# Shaping a helical minibinder against a Nudix hydrolase, mutation by mutation

The target is a Nudix hydrolase domain-containing protein from the Patescibacteria group, possibly just one domain of it. Every structure and outcome here comes from prediction, and none from experiment.

Target sequence: MLPTLLTTTILTNKNGDLLLVKRANNPFFGLWSLPGGKVNTDELLSESSIREIEEELGIKMKEVTPIGFIELDKPNHAIVFIYSSIFIFDEDKLDPATREISDIKWVSIDKIDSYEPFPPNHRKVIDFYLNKIQARKC

Starting design: SSSKEILKIVLKELFQLAADPNKPQYIEIVKKFLEFFKNKFKLSEKVKDIIKEIEEKLEVIEKRIKESQ

The predicted pose of the binder on its target:
């Protein structure tokens, strides 16, 4: 009946590369994706983004910035709140949770499509982000 | 109701960001969410009044930003 609230986070490094995480569980086992998950009760949307990054990657971000949201109708009704942050830590400090993430990679924007396929919802988030940075230049 | 709780969760964070006159980019996110929310959920009159008050506050903030340019 009511949509599920999700967060998904675009992490970029100082070069503007995007962090992708390779899923180690179903659904979409083995696909490149973005950090994120369900918003817990009694937490802010930004807190959910920060918590999911810490759980999945072992780094506690100091802040994340909302950039928008998308709605997913089917098969599961959800609202995905999209956050971004610039990764300022030493990249060697990333510690992916091996039960959820089998690999991580920083990928330049112009090479992102070579990591297809993405989960459909994560494809939409990536497109949202790419459109936002292209619209700013246009 | 549960839809009111969704509104509270979203606005508690995003409206505070949109209220900062030095960060006008967040106003658009809140406006888009409020329009989505009004179209998606059946709203009580109290919730409609809350949304209208928020929209009016956003208009005041936008006017202040325009005047400071």
């Amino acid at each position: 009946m009511l949509p599920t609230l999700l967060t998904t986070t675009i992490l970029t490094n100082k070069n503007g590369d995007l962090l992708l995480v390779k899923r180690a569980n179903n659904p979409f086992f083995g696909l490149w994706s973005l950090p994120g998950g369900k918003v817990n009760t009694d937490e802010l949307l930004s807190e959910s983004s920060i918590r999911e990054i810490e759980e999945e990657l072992g780094i506690k971000m100091k802040e994340v910035t909302p950039i928008g949201f998308i709605e997913l109708d089917k098969p599961n009704h959800a609202i995905v709140f999209i956050y971004s942050s610039i990764f300022i830590f030493d990249e060697d400090k990333l510690d992916p949770a091996t039960r959820e993430i089998s690999d991580i990679k920083w990928v330049s924007i112009d090479k992102i499509d070579s990591y297809e396929p993405f989960p459909p919802n994560h494809r939409k988030v990536i497109d949202f982000y790419l459109n936002k940075i292209q619209a700013r230049k246009c | 109701s549960s839809s009111k709780e969704i509104l509270k969760i979203v606005l508690k964070e995003l409206f505070q960001l949109a209220a900062d006159p030095n960060k006008p980019q967040y106003i658009e996110i809140v406006k888009k969410f409020l329009e989505f929310f009004k179209n998606k959920f059946k709203l009580s009159e109290k919730v409609k009044d809350i949304i209208k008050e928020i929209e009016e506050k956003l208009e005041v903030i936008e006017k202040r930003i325009k005047e400071s340019q």

The starting design is a 69-residue minibinder that meets the target mainly through its first two helices. On helix 1, I6, I9 and V10 cover a hydrophobic patch made of the target's L2, P3, L5, L45 and F81. The binder's E13 hydrogen bonds to the backbone of target L45 and S46, and to the side chains of S46 and Y83.

On helix 2, I29, K32, F33 and F36 lie along the target strand from P66 to E71, and K40 forms a salt bridge with that glutamate. Just past the helix, the binder's F41 rests against target P3.

Each candidate is made from the working design, the best so far, and compared with it. Mutations always refer to the binder.

## 1. K32Y+F36G

K32Y+F36G ranks far lower than the starting design. Both original residues lean on target F69, and F36 also reaches target E71 and I79. The candidate has no reliable pose, so its contacts are unknown. Glycine removes a large side chain and tends to destabilize helices, which makes it a plausible culprit, but the tyrosine could share the blame.

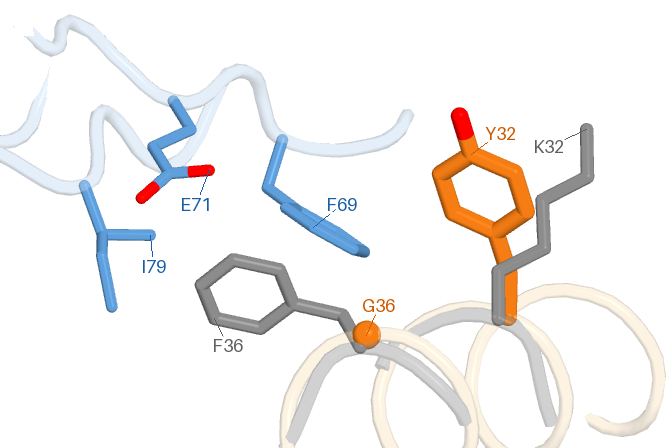
F36G and K32Y, laid onto the earlier pose near target F69, E71 and I79, with old side chains in gray, new ones in orange and target residues in blue. The close-ups each come from a single predicted structure, whose polar contacts are dashed; only those that persist from model to model count as bonds in the text.

## 2. F41Y+I54V

F41Y+I54V ranks higher and becomes the working design. In the loop after helix 2, tyrosine keeps the phenylalanine's contact with target P3 and also meets target H77, forming a hydrogen bond. The binder's L14 picks up target L45 and F81 as well. Position 54, in helix 3, has no lasting contact with the target before or after. The tyrosine is the more obvious explanation, though the two mutations are not separated.

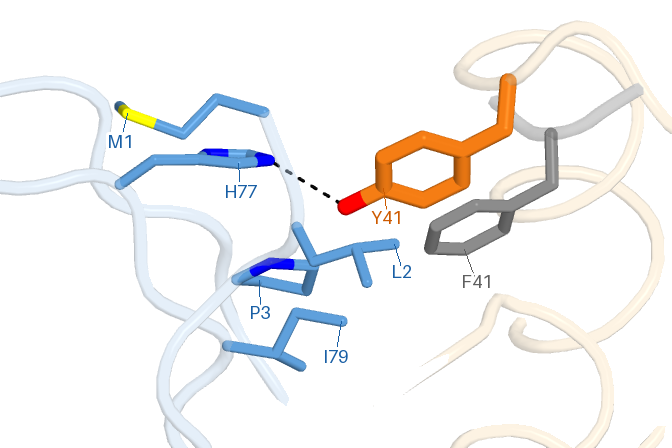
F41Y beside target M1, L2, P3, H77 and I79.

## 3. S2E+Q25D

With S2E+Q25D, the design ranks far lower. Near the binder's N-terminus, glutamate settles against target L2, which serine only grazes, while position 25 in helix 2 stays off the target. Elsewhere, the binder's Y41 loses its hydrogen bond and L14 loses its new contacts. Negative charge beside a leucine, or aspartate's poor fit in helices, might be responsible.

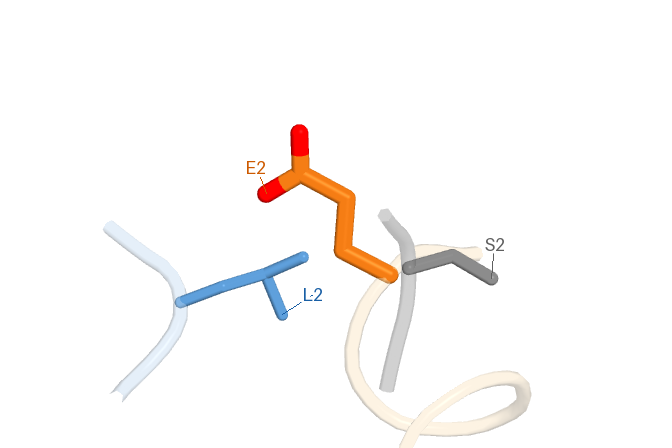
S2E next to target L2.

## 4. E5R+F15L

E5R+F15L ranks far below the working design. Neither helix 1 position holds a steady contact with the target in either form. Even so, the binder's I9 slips off target L5, and L14 leaves target L45 and F81. The effect seems indirect, perhaps a change in how helix 1 is supported.

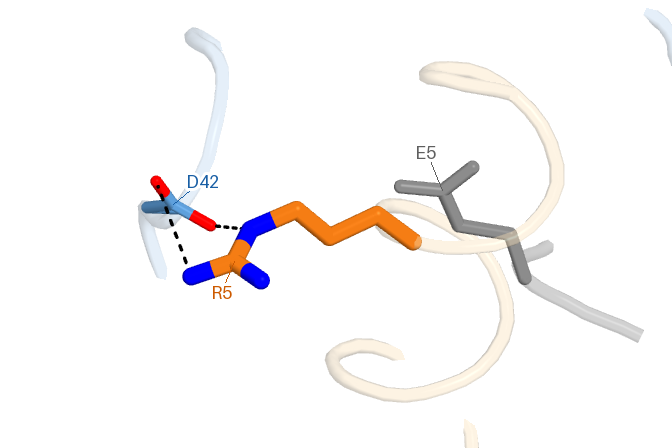
E5R with target D42.

## 5. E5R

On its own, E5R ranks lower. The glutamate has no steady partner, and the arginine just brushes target T41. The binder's I6 loses target L5, and L14 again loses target L45 and F81. Reversing the charge appears to unsettle helix 1, although the contacts don't show how. The steeper drop in candidate 4 suggests that F15L adds a cost in that pairing.

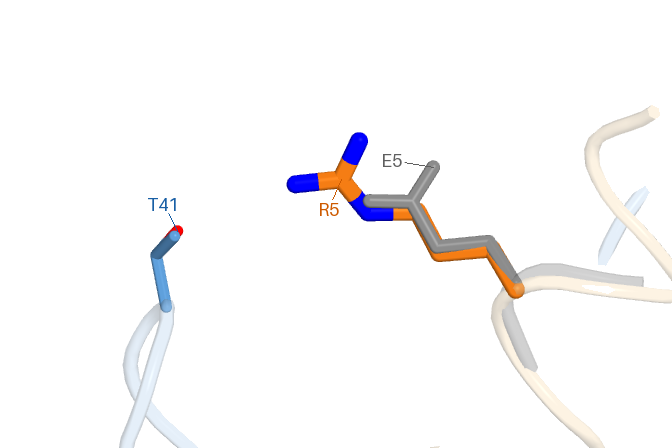
E5R with target T41.

## 6. S2N+F33Y

The pair S2N+F33Y ranks far lower, and no dependable pose emerges. In the working design, S2 only skims target L2, whereas F33 in helix 2 presses against target F69 and F81. Adding a hydroxyl among those aromatic rings looks like the riskier change, but this candidate cannot settle that.

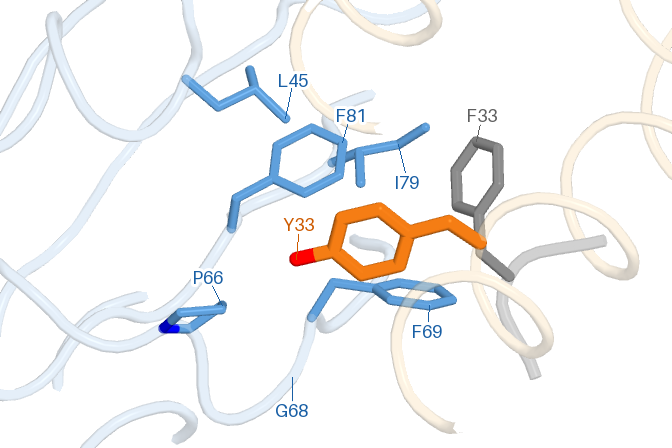
F33Y among target L45, P66, G68, F69, I79 and F81.

## 7. L17E

L17E ranks higher and is carried forward. The leucine on helix 1 touches target P66, while the glutamate makes no steady contact. Nearby, the binder's Q25 takes over from Y26 against target T65. These changes don't explain the gain. One possibility is that this position is exposed enough to prefer a charged, helix-friendly residue.

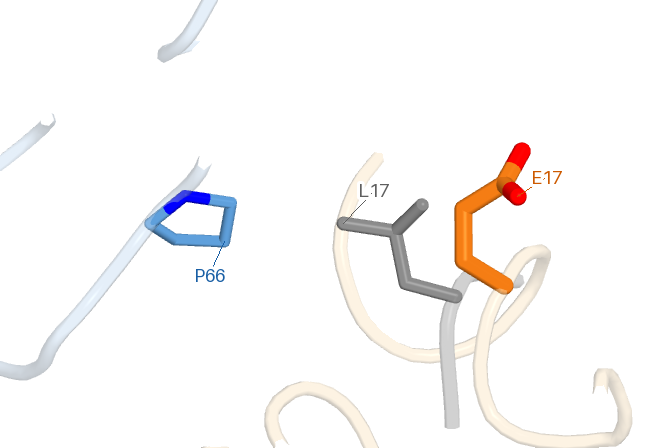
L17E near target P66.

## 8. L14Y+K32E

L14Y+K32E ranks about level with the working design, which stays as it is. Like the leucine, Y14 meets target P66, and it adds target L45, F81 and a hydrogen bond to Y83. Position 32 rests on target F69 as either lysine or glutamate. The richer interface brings no net gain, either because the new contacts are worth little or because the mutations offset each other.

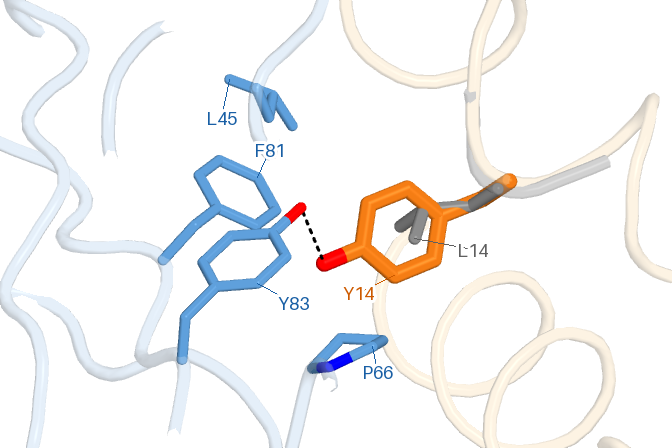
L14Y with target L45, P66, F81 and Y83.

## 9. E67A

E67A leaves the ranking essentially unchanged and is not kept. The position lies near the end of helix 3, where neither residue engages the target. Both are comfortable in a helix, so a neutral result makes sense.

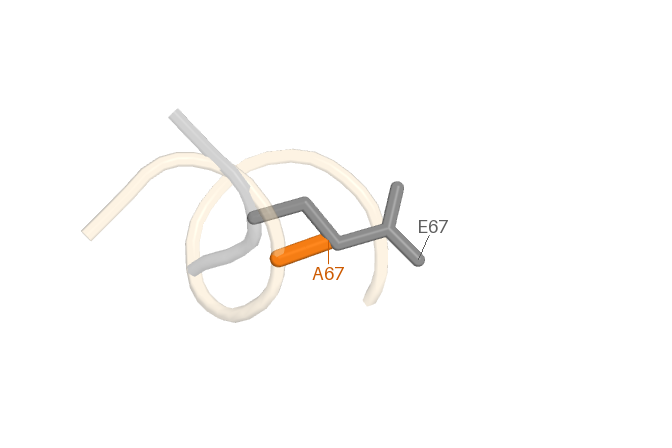
E67A, with no target residue close enough to draw.

## 10. V10A

V10A ranks far lower. Alanine still touches target F81, as valine does, but other parts of the interface loosen. The binder's I6 loses target L5, E13 loses its hydrogen bond to target Y83, and Y41 loses its bond to target H77. Valine's two methyl groups probably fill a space that keeps helix 1 properly seated.

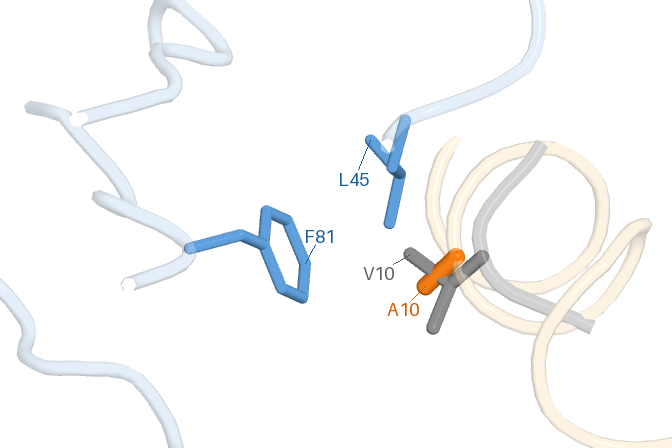
V10A facing target L45 and F81.

## 11. I6T

I6T also ranks far below the working design. Isoleucine spans target L2, P3 and L5, while threonine keeps only L5. The binder's S2 moves against target L2, but Y41 leaves it, and the hydrogen bonds to target Y83 and H77 disappear. A smaller, polar side chain seems a poor cover for this hydrophobic stretch.

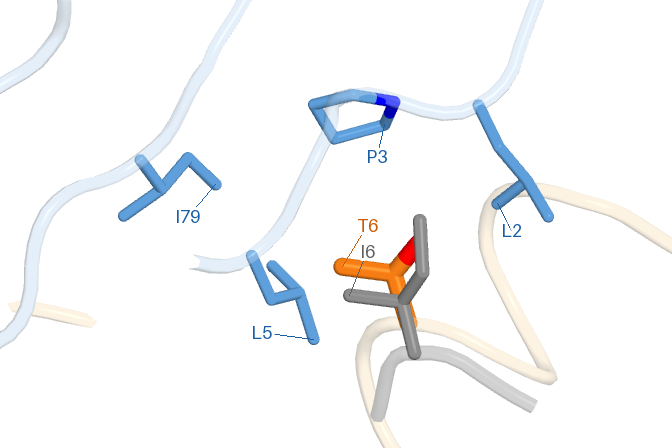
I6T with target L2, P3, L5 and I79.

## 12. E13F+Q25A

For E13F+Q25A, the ranking is far lower. Phenylalanine cannot make the glutamate's hydrogen bonds to target L45, S46 and Y83, and lies against target L5, V39 and L45 instead. Position 25 trades its contact with target T65 for a faint one with P66.

The whole pose shifts: the binder's I6 and I9 come off target L5, while its E17 bonds to the backbone of target S46. Losing the E13 network is the likely cause, though Q25A may contribute.

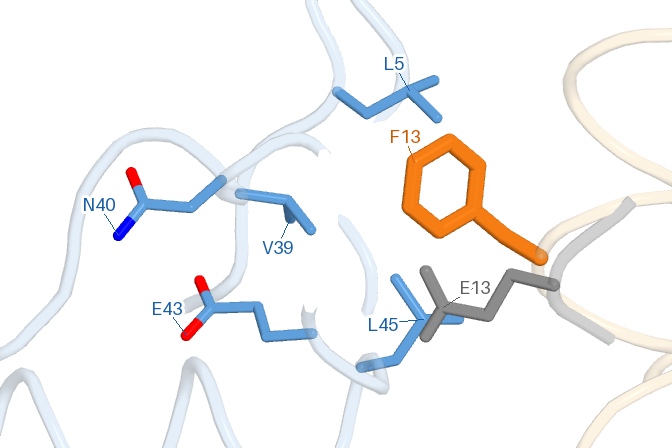
E13F, with the old binder laid onto the new pose, near target L5, V39, N40, E43 and L45.

## 13. F36V

F36V ranks higher, giving a new working design. Valine stays against target F69 and E71 but no longer reaches I79. The binder's F33 now meets that isoleucine, F37 gains target P3, and S3 gains target L2. The smaller side chain may let helix 2 settle more closely. The improvement comes despite a few losses, including the hydrogen bond from Y41 to target H77, so that bond looks dispensable.

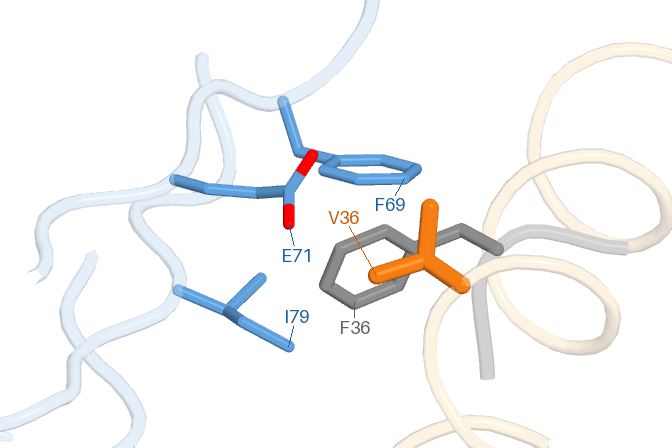
F36V against target F69, E71 and I79.

## 14. E13W+F37Y

E13W+F37Y ranks far lower. Tryptophan gives up all of the glutamate's hydrogen bonds and only grazes target L44. On helix 2, the tyrosine loses the contact that F37 makes with target P3. The binder's I6 and V10 also come away from target L5 and F81, respectively. As in candidate 12, E17 finds target S46 without rescuing the design. Both results point to a need for glutamate at position 13, though neither tests it alone.

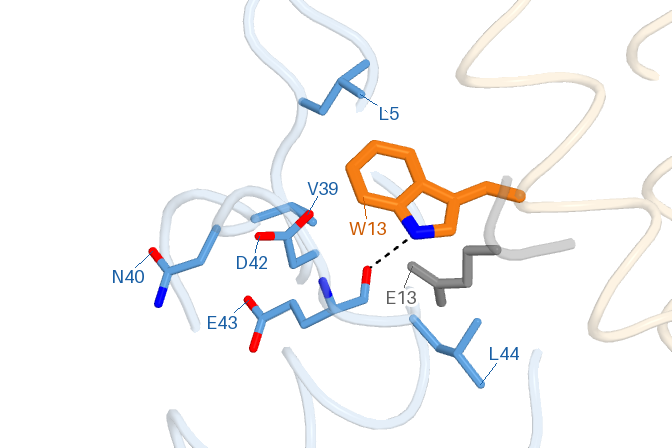
E13W, with the old binder laid onto the new pose, near target L5, V39, N40, D42, E43 and L44.

## 15. V10M

V10M ranks far beneath the working design. Valine sits against target L5 and F81, and with methionine the model finds no convincing pose. Together with V10A, this suggests a snug site that alanine underfills and methionine overcrowds.

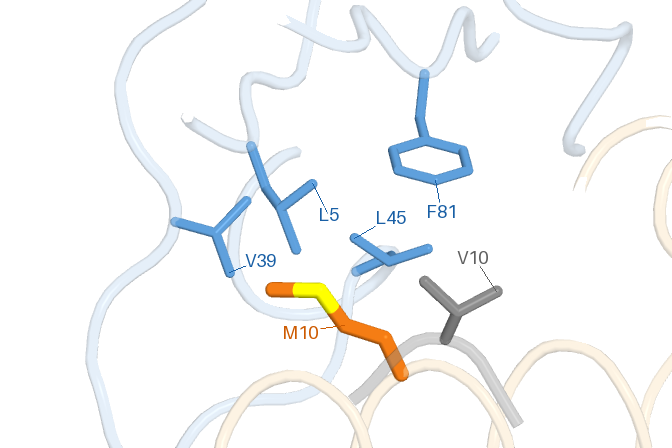
V10M among target L5, V39, L45 and F81.

## 16. K32G

K32G ranks about the same, so the lysine stays. The contact with target F69 fades to a light touch, while the binder's L14 and I29 gain target F81. The lysine side chain seems to contribute little. Helix 2 evidently tolerates glycine here, which says little about glycine at position 36.

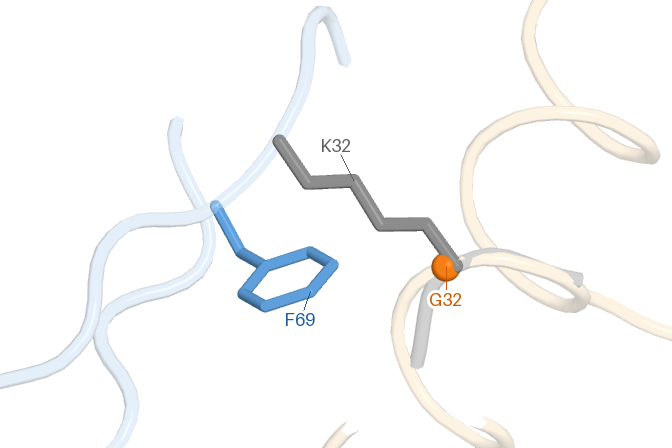
K32G beside target F69.

## 17. Y41E

Y41E ranks lower. Tyrosine lies against target M1, L2, P3 and H77, whereas glutamate offers only a hydrogen bond to H77. The binder's S3 also loses target L2, and added contacts from L14 and K40 do not make up the difference. The ring's broad coverage appears to matter more than a bond to the histidine.

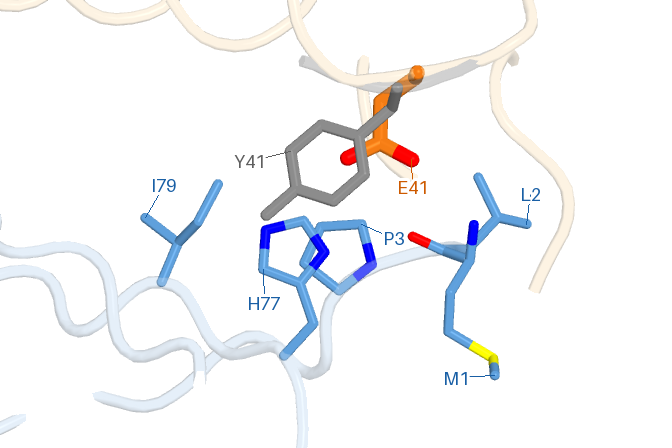
Y41E with target M1, L2, P3, H77 and I79.

## 18. F33Y

Taken alone, F33Y ranks far lower and yields no trustworthy pose. The phenylalanine nestles among target F69, I79 and F81, where a hydroxyl would probably be crowded and lack a hydrogen-bond partner. This echoes candidate 6 and shows that F33Y can do the damage without S2N.

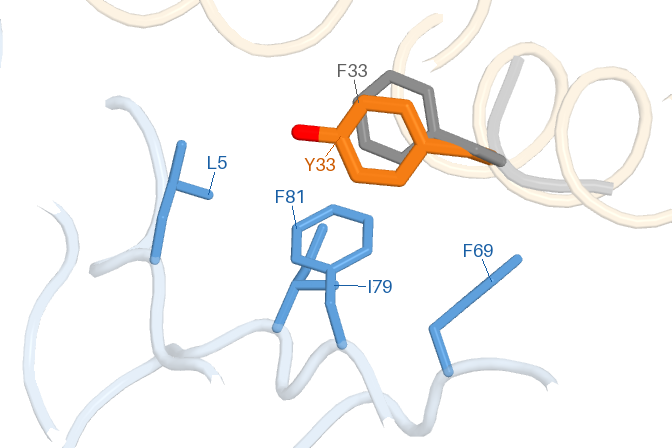
F33Y among target L5, F69, I79 and F81.

## The final design

The best design overall is candidate 13, which carries L17E+F36V+F41Y+I54V. It ranks far higher than the start and has a confidently predicted interface, although whether it really binds is unknown.

Final design: SSSKEILKIVLKELFQEAADPNKPQYIEIVKKFLEVFKNKYKLSEKVKDIIKEVEEKLEVIEKRIKESQ

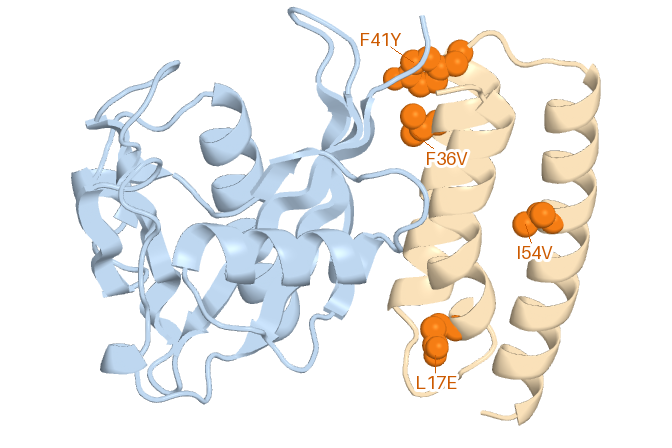
The final complex, with the target in pale blue, the binder in pale orange and side chains that differ from the start as orange spheres.

## What this target wants

The predictions favor well-fitted hydrophobic side chains at the center of the interface. On the binder, that means isoleucine at 6 over target L2, P3 and L5, valine at 10 against target L5 and F81, and phenylalanine at 33 among target F69, I79 and F81. Beside this core, they appear to favor glutamate at 13, hydrogen bonded to the target's L45 backbone, S46 and Y83.

Toward the edges, the models prefer an aromatic ring at 41 covering the target's N-terminus and H77, valine over phenylalanine at 36, and glutamate over leucine at 17. The binder's I29 rests on target P66 to G68 and its K40 pairs with target E71 and D73, but neither is tested by mutation. Positions 32 and 67 look forgiving.

The changes to avoid, by these predictions, are threonine at 6, a smaller or longer residue at 10, a hydroxyl on the ring at 33, glutamate at 41, arginine at 5 and, probably, an aromatic in place of E13.